Mutations in a minibinder designed against Cmr5

The target is the type III-B CRISPR module-associated protein Cmr5 from Bacteroidaceae.

Target sequence: MKIKNEYIQKAVEALTQSAIVVNEGYNSVFKGYISGLGASIIQAGLLPSVILYENSPSSRDDKGKVIDAIVYMLVHQFQYTGLKDTSLSNYIISEHLNGNEYKLLLDINEALVAIKLALRMFNSQED

Starting binder sequence: SLLDRLLAEAEATRDPEVFEAKYRLVYFAMSAIYFAEDEEQALGFARDAIRAYRFVRRNRDGNDAEFEELREEYREFLREEHGIELDDD

The two are predicted to dock like this:
């Protein structure tokens, strides 16, 4: 599975639109949050991982911003237009019931890899 | 681990639809290397990727160019990001 340059370009938009990247930099915690979600999906499953991030008790809702970046990629790169009317977790449940969760899993994974790689284009900031 | 379970299930099943779905999850598990945060985690994911690569090689006829490209990508990423030279032959 080779990551396309257009996915990385769209991921730059997703990082900016989700407010993960601000003024060409990002808080270093996001590198961990993005990697942690990717690893959690592989180890614990898609739906539990997304639910945990969507409903994070973080005062800045930083894990929710990772979900927002994924949603941006799914809508604007992968054409999941129905997703804009519901939460990602509800959309995953719906796709599972329709037998399409496997394709969605692969597209979420590609979005996360592109997002992780796109962070390399910006400055990590510790604060 | 999830990869250990997926590999065991893929080896055990005779149903082509179940096998193909789990085979695709092996491809997904190989991408985990991109999510490693330190050398220890990178080595763990690399061992998972080696197991998945060997599973694909044992269970496919002929050459799989997509897997060989992915293998080269994860070797390059490990080298560049973590300083790891992977021996996955």
């Amino acid at each position: 599975m080779k990551i396309k340059n257009e996915y990385i370009q769209k991921a730059v938009e997703a990082l900016t639109q989700s407010a993960i990247v601000v003024n060409e930099g990002y808080n270093s915690v996001f590198k961990g949050y993005i990697s942690g979600l990717g690893a959690s999906i592989i180890q614990a499953g898609l739906l539990p991982s997304v639910i945990l991030y969507e409903n994070s008790p973080s005062s800045r809702d930083d894990k929710g911003k990772v979900i927002d970046a994924i949603v941006y990629m799914l809508v604007h790169q992968f054409q999941y237009t129905g997703l804009k009317d519901t939460s990602l977790s509800n959309y995953i449940i719906s796709e599972h019931l329709n037998g399409n969760e496997y394709k969605l899993l692969l597209d979420i994974n590609e979005a996360l890899v592109a997002i992780k790689l796109a962070l390399r284009m910006f400055n990590s900031q510790e604060d | 681990s999830l990869l250990d379970r997926l590999l065991a299930e893929a080896e055990a099943t005779r149903d082509p639809e179940v096998f193909e779905a789990k085979y695709r999850l092996v491809y997904f598990a190989m991408s985990a290397i991109y999510f490693a945060e330190d050398e220890e985690q990178a080595l763990g994911f690399a061992r998972d990727a080696i197991r998945a690569y060997r599973f694909v090689r044992r269970n496919r006829d002929g050459n799989d160019a997509e897997f060989e490209e992915l293998r080269e990508e994860y070797r390059e990423f490990l080298r560049e990001e973590h300083g790891i030279e992977l021996d996955d032959d």

All structures here, and every gain or loss attributed to a mutation, are computed rather than measured.

The first trial is F35N, in helix 2 of the binder, where Phe35 rests against the target's Ser35, Gly38, Leu112 and Val113. The mutation is predicted to be deleterious, and the starting design remains the incumbent. The variant cannot be placed reliably on the target, probably because a small polar amide covers this largely nonpolar patch poorly.

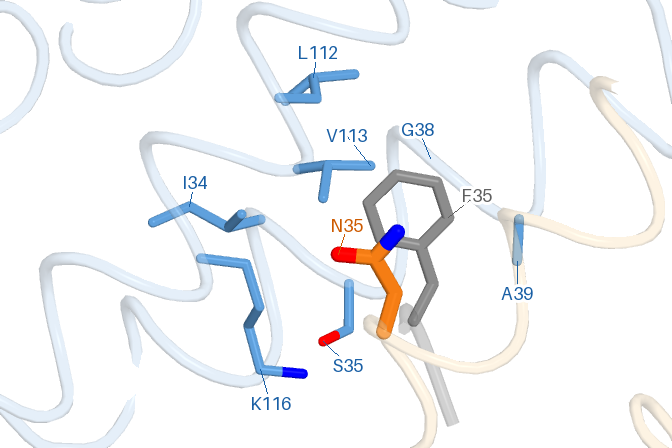
F35N laid onto the earlier pose near the target's Ser35, Gly38, Leu112 and Val113, with the old side chain gray, the new one orange and target residues blue. Dashes in these pictures mark polar contacts in a single prediction; the text goes by what most predictions agree on, which may be fewer bonds.

F77Y alters a helix 4 residue that grazes the target's Arg120. It is predicted to be beneficial and enters the incumbent. Tyr77 lightly contacts Lys116 and Leu117 as well as Arg120. A ring tipped with a hydroxyl plausibly suits this mix of hydrocarbon and charged groups.

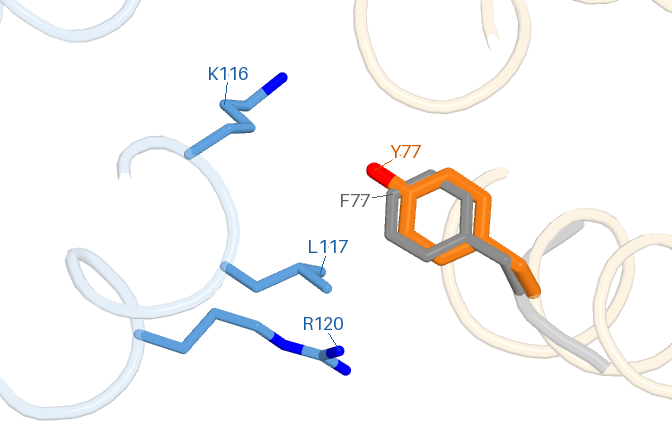
F77Y beside the target's Lys116, Leu117 and Arg120.

R24Y+F28N+E37D changes helix 2 and the following loop. Arg24 brushes the target's Leu106, Phe28 lies against Ile42, Leu105, Leu106 and Asn109, and Glu37 meets the target's Ser35. The combination is expected to hurt, and yields no dependable pose. Lost hydrophobic contact at position 28 is a possible cause, though the three effects cannot be separated.

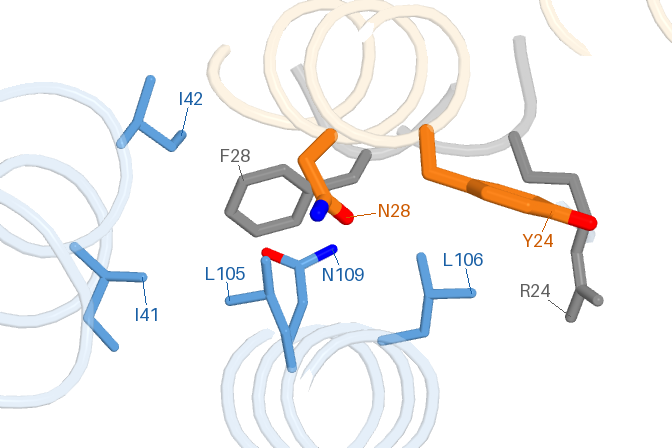
F28N and R24Y near the target's Ile42, Leu105, Leu106 and Asn109.

F28S replaces that same ring alone, and the predicted effect is deleterious. Ser28 makes a backbone hydrogen bond to the target's Asn109 but gives up the ring's nonpolar contacts. The binder's Leu25 picks up Leu105, apparently too little to compensate.

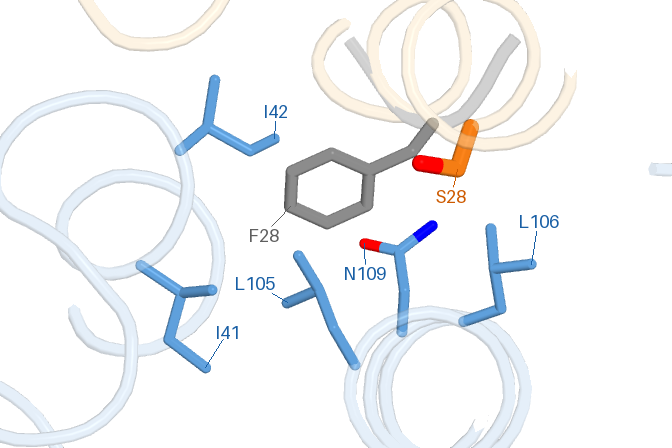
F28S facing the target's Ile42, Leu105, Leu106 and Asn109.

In L2Y+S31T+Y34F, the outgoing Leu2 of helix 1 touches the target's Ile42. In helix 2, Ser31 hydrogen-bonds to Asn109, while Tyr34 contacts Val113 and Leu117 and bonds to Lys116 through the backbone. The set is expected to help, and all three mutations are carried forward. Tyr2 has no stable target contact, Thr31 retains the Asn109 bond, and Phe34 keeps Val113 and Lys116. In helix 4, Glu66 gains a backbone hydrogen bond with the target's Met1, and Glu73 reaches Ile3. This trial alone cannot apportion the credit.

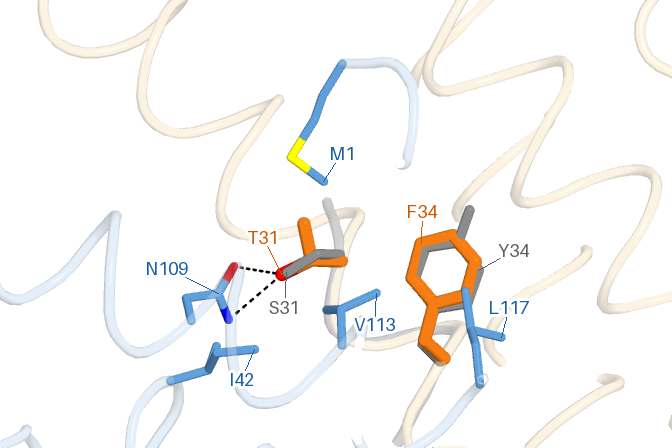
Y34F and S31T with the target's Met1, Asn109, Val113 and Leu117.

T31S reverses one of those mutations, at the residue bonded to the target's Asn109. The reversal is predicted to be deleterious, so threonine stays. Ser31 only skims Met1, Asn109 and Val113. Both residues carry a hydroxyl, which suggests that threonine's methyl group helps fill the site and hold the hydroxyl in position.

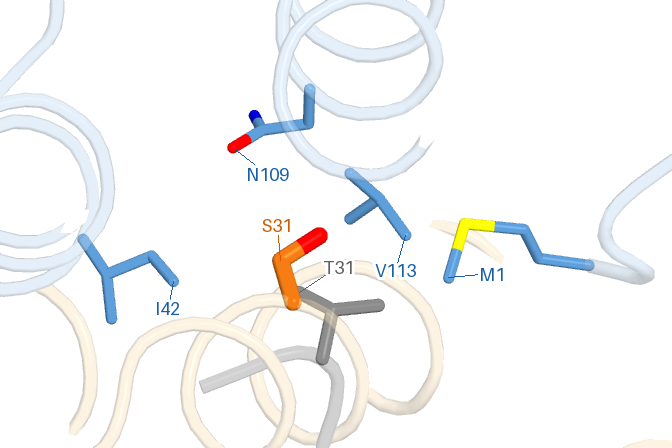
T31S near the target's Met1, Asn109 and Val113.

L70Y falls in helix 4, where Leu70 shares a backbone hydrogen bond with the target's Met1. This mutation is expected to hurt. Tyr70 leans on Met1 without that bond, and the binder's Glu66, Glu69 and Glu73 lose their contacts with Met1, Lys2 and Ile3, respectively. The larger ring may displace the target's N-terminal segment.

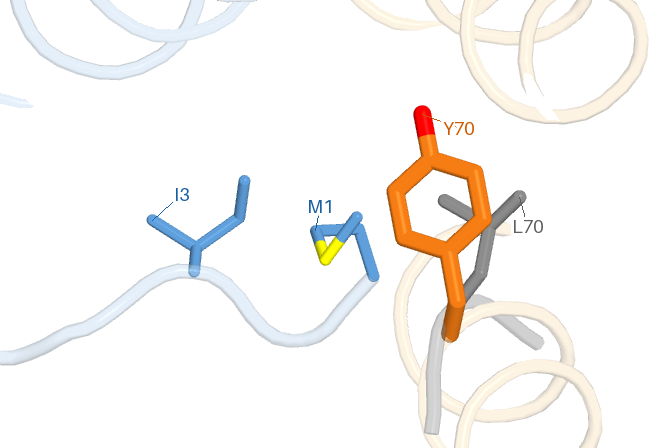
L70Y beside the target's Met1 and Ile3.

E69W replaces the neighboring glutamate, which lies against the target's Lys2. The prediction is strongly deleterious. Trp69 contacts Lys4 instead, and the Glu66 bond to Met1 and the Glu73 contact with Ile3 disappear. Exchanging an acid for a bulky indole probably unsettles this lysine-rich segment.

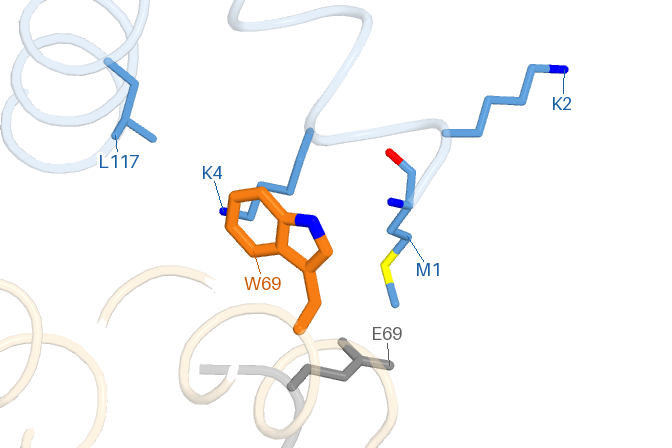
E69W with the target's Met1, Lys2 and Lys4.

T31G removes the side chain that hydrogen-bonds to the target's Asn109. It is expected to hurt badly, and no trustworthy complex emerges. Glycine offers neither hydroxyl nor methyl and tends to destabilize helices, which may explain why it costs more than serine.

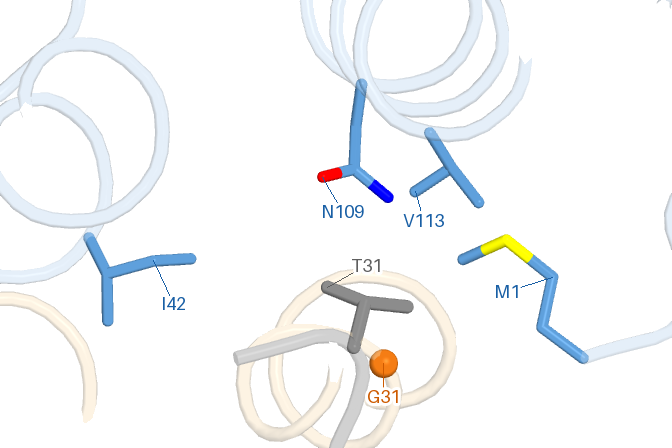
T31G near the target's Met1, Asn109 and Val113.

With E66H, the residue replaced is the glutamate whose backbone bonds to the target's Met1. A deleterious effect is predicted. His66 touches Met1 but no longer forms the bond. Since that bond uses only main-chain atoms, the side chain presumably acts indirectly, through local geometry or charge.

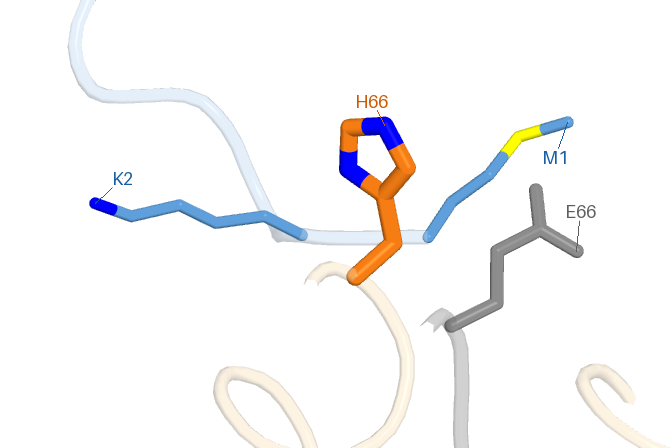
E66H beside the target's Met1 and Lys2.

E66I puts a branched hydrocarbon at the same Met1 contact, and is likewise expected to hurt. Ile66 has no lasting target partner. The binder appears to shift: helix 1 gains contacts with the target's Gly45, Tyr102 and Leu105, while helix 4 loses Lys2 and Ile3, and Phe35 loses Ile42. The gains seem not to repay the losses.

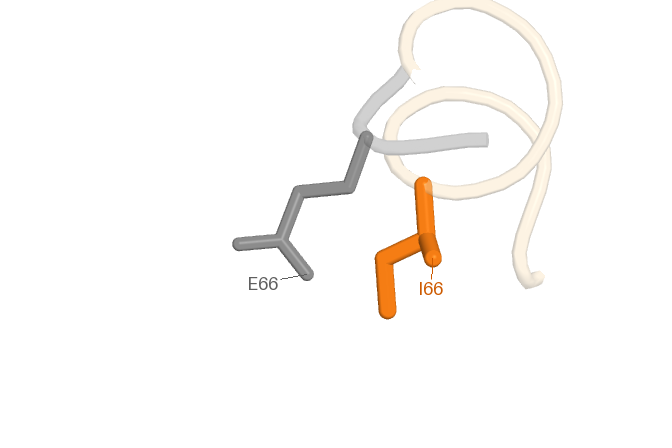
E66I, with the old binder laid onto the new pose and no target residue close enough to draw.

F35L+E66D+E81P spans both contact helices. Phe35 covers the target's Ser35, Gly38, Ile42, Leu112 and Val113, Glu66 bonds to Met1, and Glu81 lightly touches the target's Lys31 and Arg120. Together the mutations are predicted to be highly deleterious, leaving the pose uncertain. Loss of the ring and a proline in helix 4 are both plausible causes, but neither is isolated.

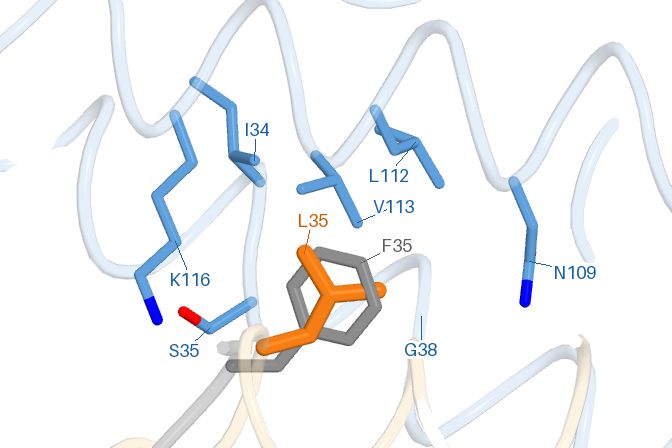
F35L near the target's Ser35, Gly38, Leu112 and Val113.

A32V+A36W+E81Y enlarges three binder residues at the margins of contact: Ala32 by the target's Ile42, the loop residue Ala36 by Lys116, and Glu81 by Lys31 and Arg120. A large deleterious effect is predicted, again without a reliable pose. Crowding or the lost negative charge could be responsible, but the light original contacts do not settle the matter.

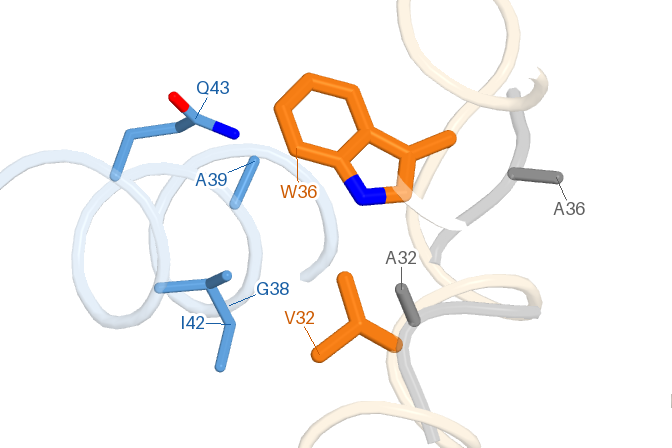
A32V and A36W near the target's Gly38, Ala39, Ile42 and Gln43.

F35M substitutes a flexible nonpolar chain for the ring lying over the target's Gly38, Leu112 and Val113. It is expected to hurt severely, and the model finds no convincing placement. Taken with F35N, this suggests that the site needs a broad, rigid ring and that hydrophobicity alone is insufficient.

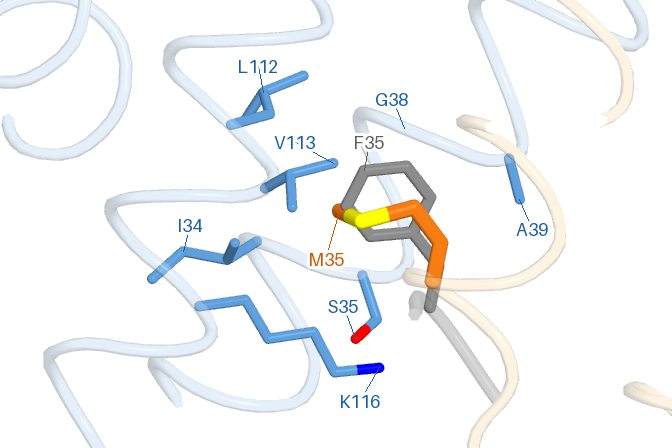
F35M near the target's Ser35, Gly38, Leu112 and Val113.

F28M makes the same substitution at the ring contacting the target's Ile42, Leu105, Leu106 and Asn109. Here it is predicted to be beneficial, and Met28 joins the incumbent. Those contacts persist, while the binder's Tyr27 hydrogen-bonds to the Met1 backbone, Thr31 meets Val113 and Phe34 regains Leu117. Methionine may supply the nonpolar bulk that serine lacks while letting helix 2 settle more closely. The Glu66 bond to Met1 is lost, so that bond appears dispensable.

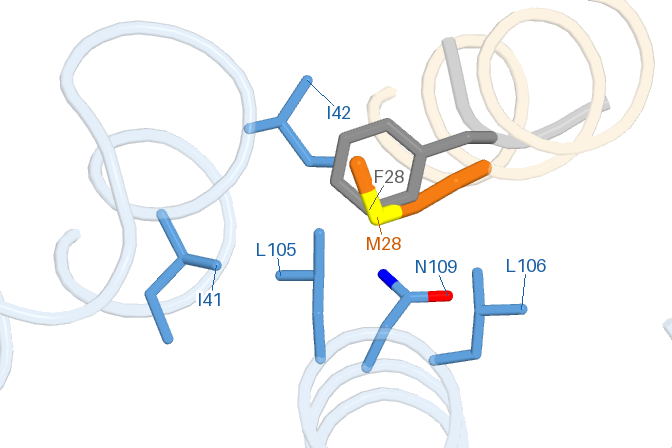
F28M against the target's Ile42, Leu105, Leu106 and Asn109.

E73M changes the helix 4 glutamate that rests on the target's Ile3. It is expected to help and is kept. Met73 holds the same contact, although Glu69 lets go of Lys2. An uncharged, nonpolar chain is probably a better partner for isoleucine than a carboxylate is.

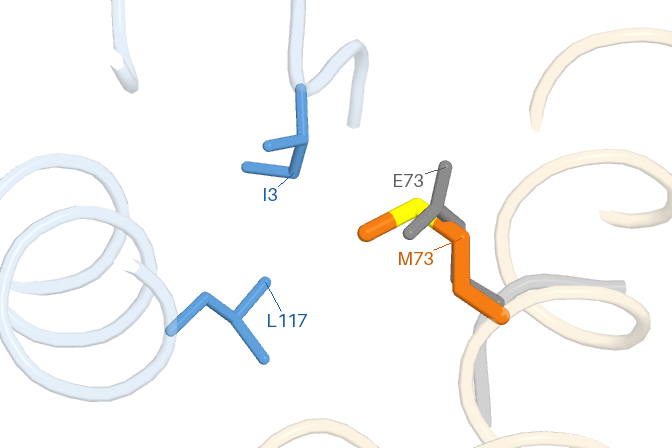
E73M with the target's Ile3 and Leu117.

The best design overall carries L2Y+F28M+S31T+Y34F+E73M+F77Y. It is predicted to be far better than the start, with a confidently modelled interface.

Final binder sequence: SYLDRLLAEAEATRDPEVFEAKYRLVYMAMTAIFFAEDEEQALGFARDAIRAYRFVRRNRDGNDAEFEELREMYREYLREEHGIELDDD

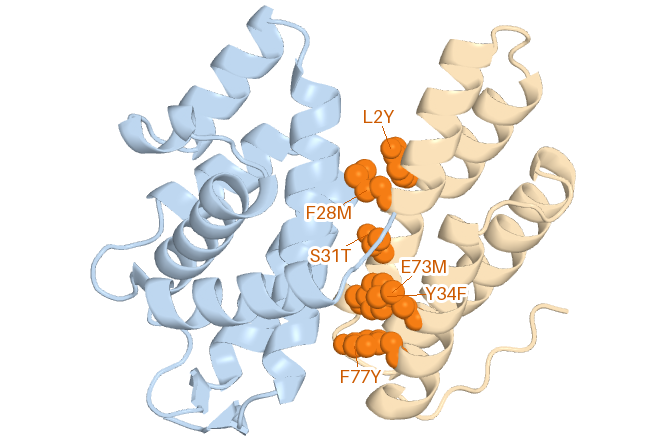
The final complex, with the target pale blue, the binder pale orange and the side chains that differ from the start as orange spheres.

The predictions favor a binder whose helix 2 presents a mostly nonpolar face to Cmr5. Position 35 wants phenylalanine over the target's Gly38, Ala39, Ile42, Leu112 and Val113. Position 28 wants a sizeable hydrophobic chain against Leu105 and Leu106, with methionine the best of those tried. Position 31 favors threonine, which bonds to Asn109 and touches Met1 and Val113. Phe34 covers Val113 and Leu117, though its benefit is never tested alone.

On helix 4, the predictions favor methionine at 73 against the target's Ile3, and tyrosine at 77, which in the final model hydrogen-bonds to Lys116 and lies along Leu117 and Arg120. Glu81 forms salt bridges with the target's Lys31 and Arg120, which argues for retaining an acid there. The changes to avoid are loss of the ring at 35, small polar residues at 28, a side chain smaller than threonine at 31, and bulky or branched replacements at 66, 69 and 70, where the binder meets the target's N-terminus.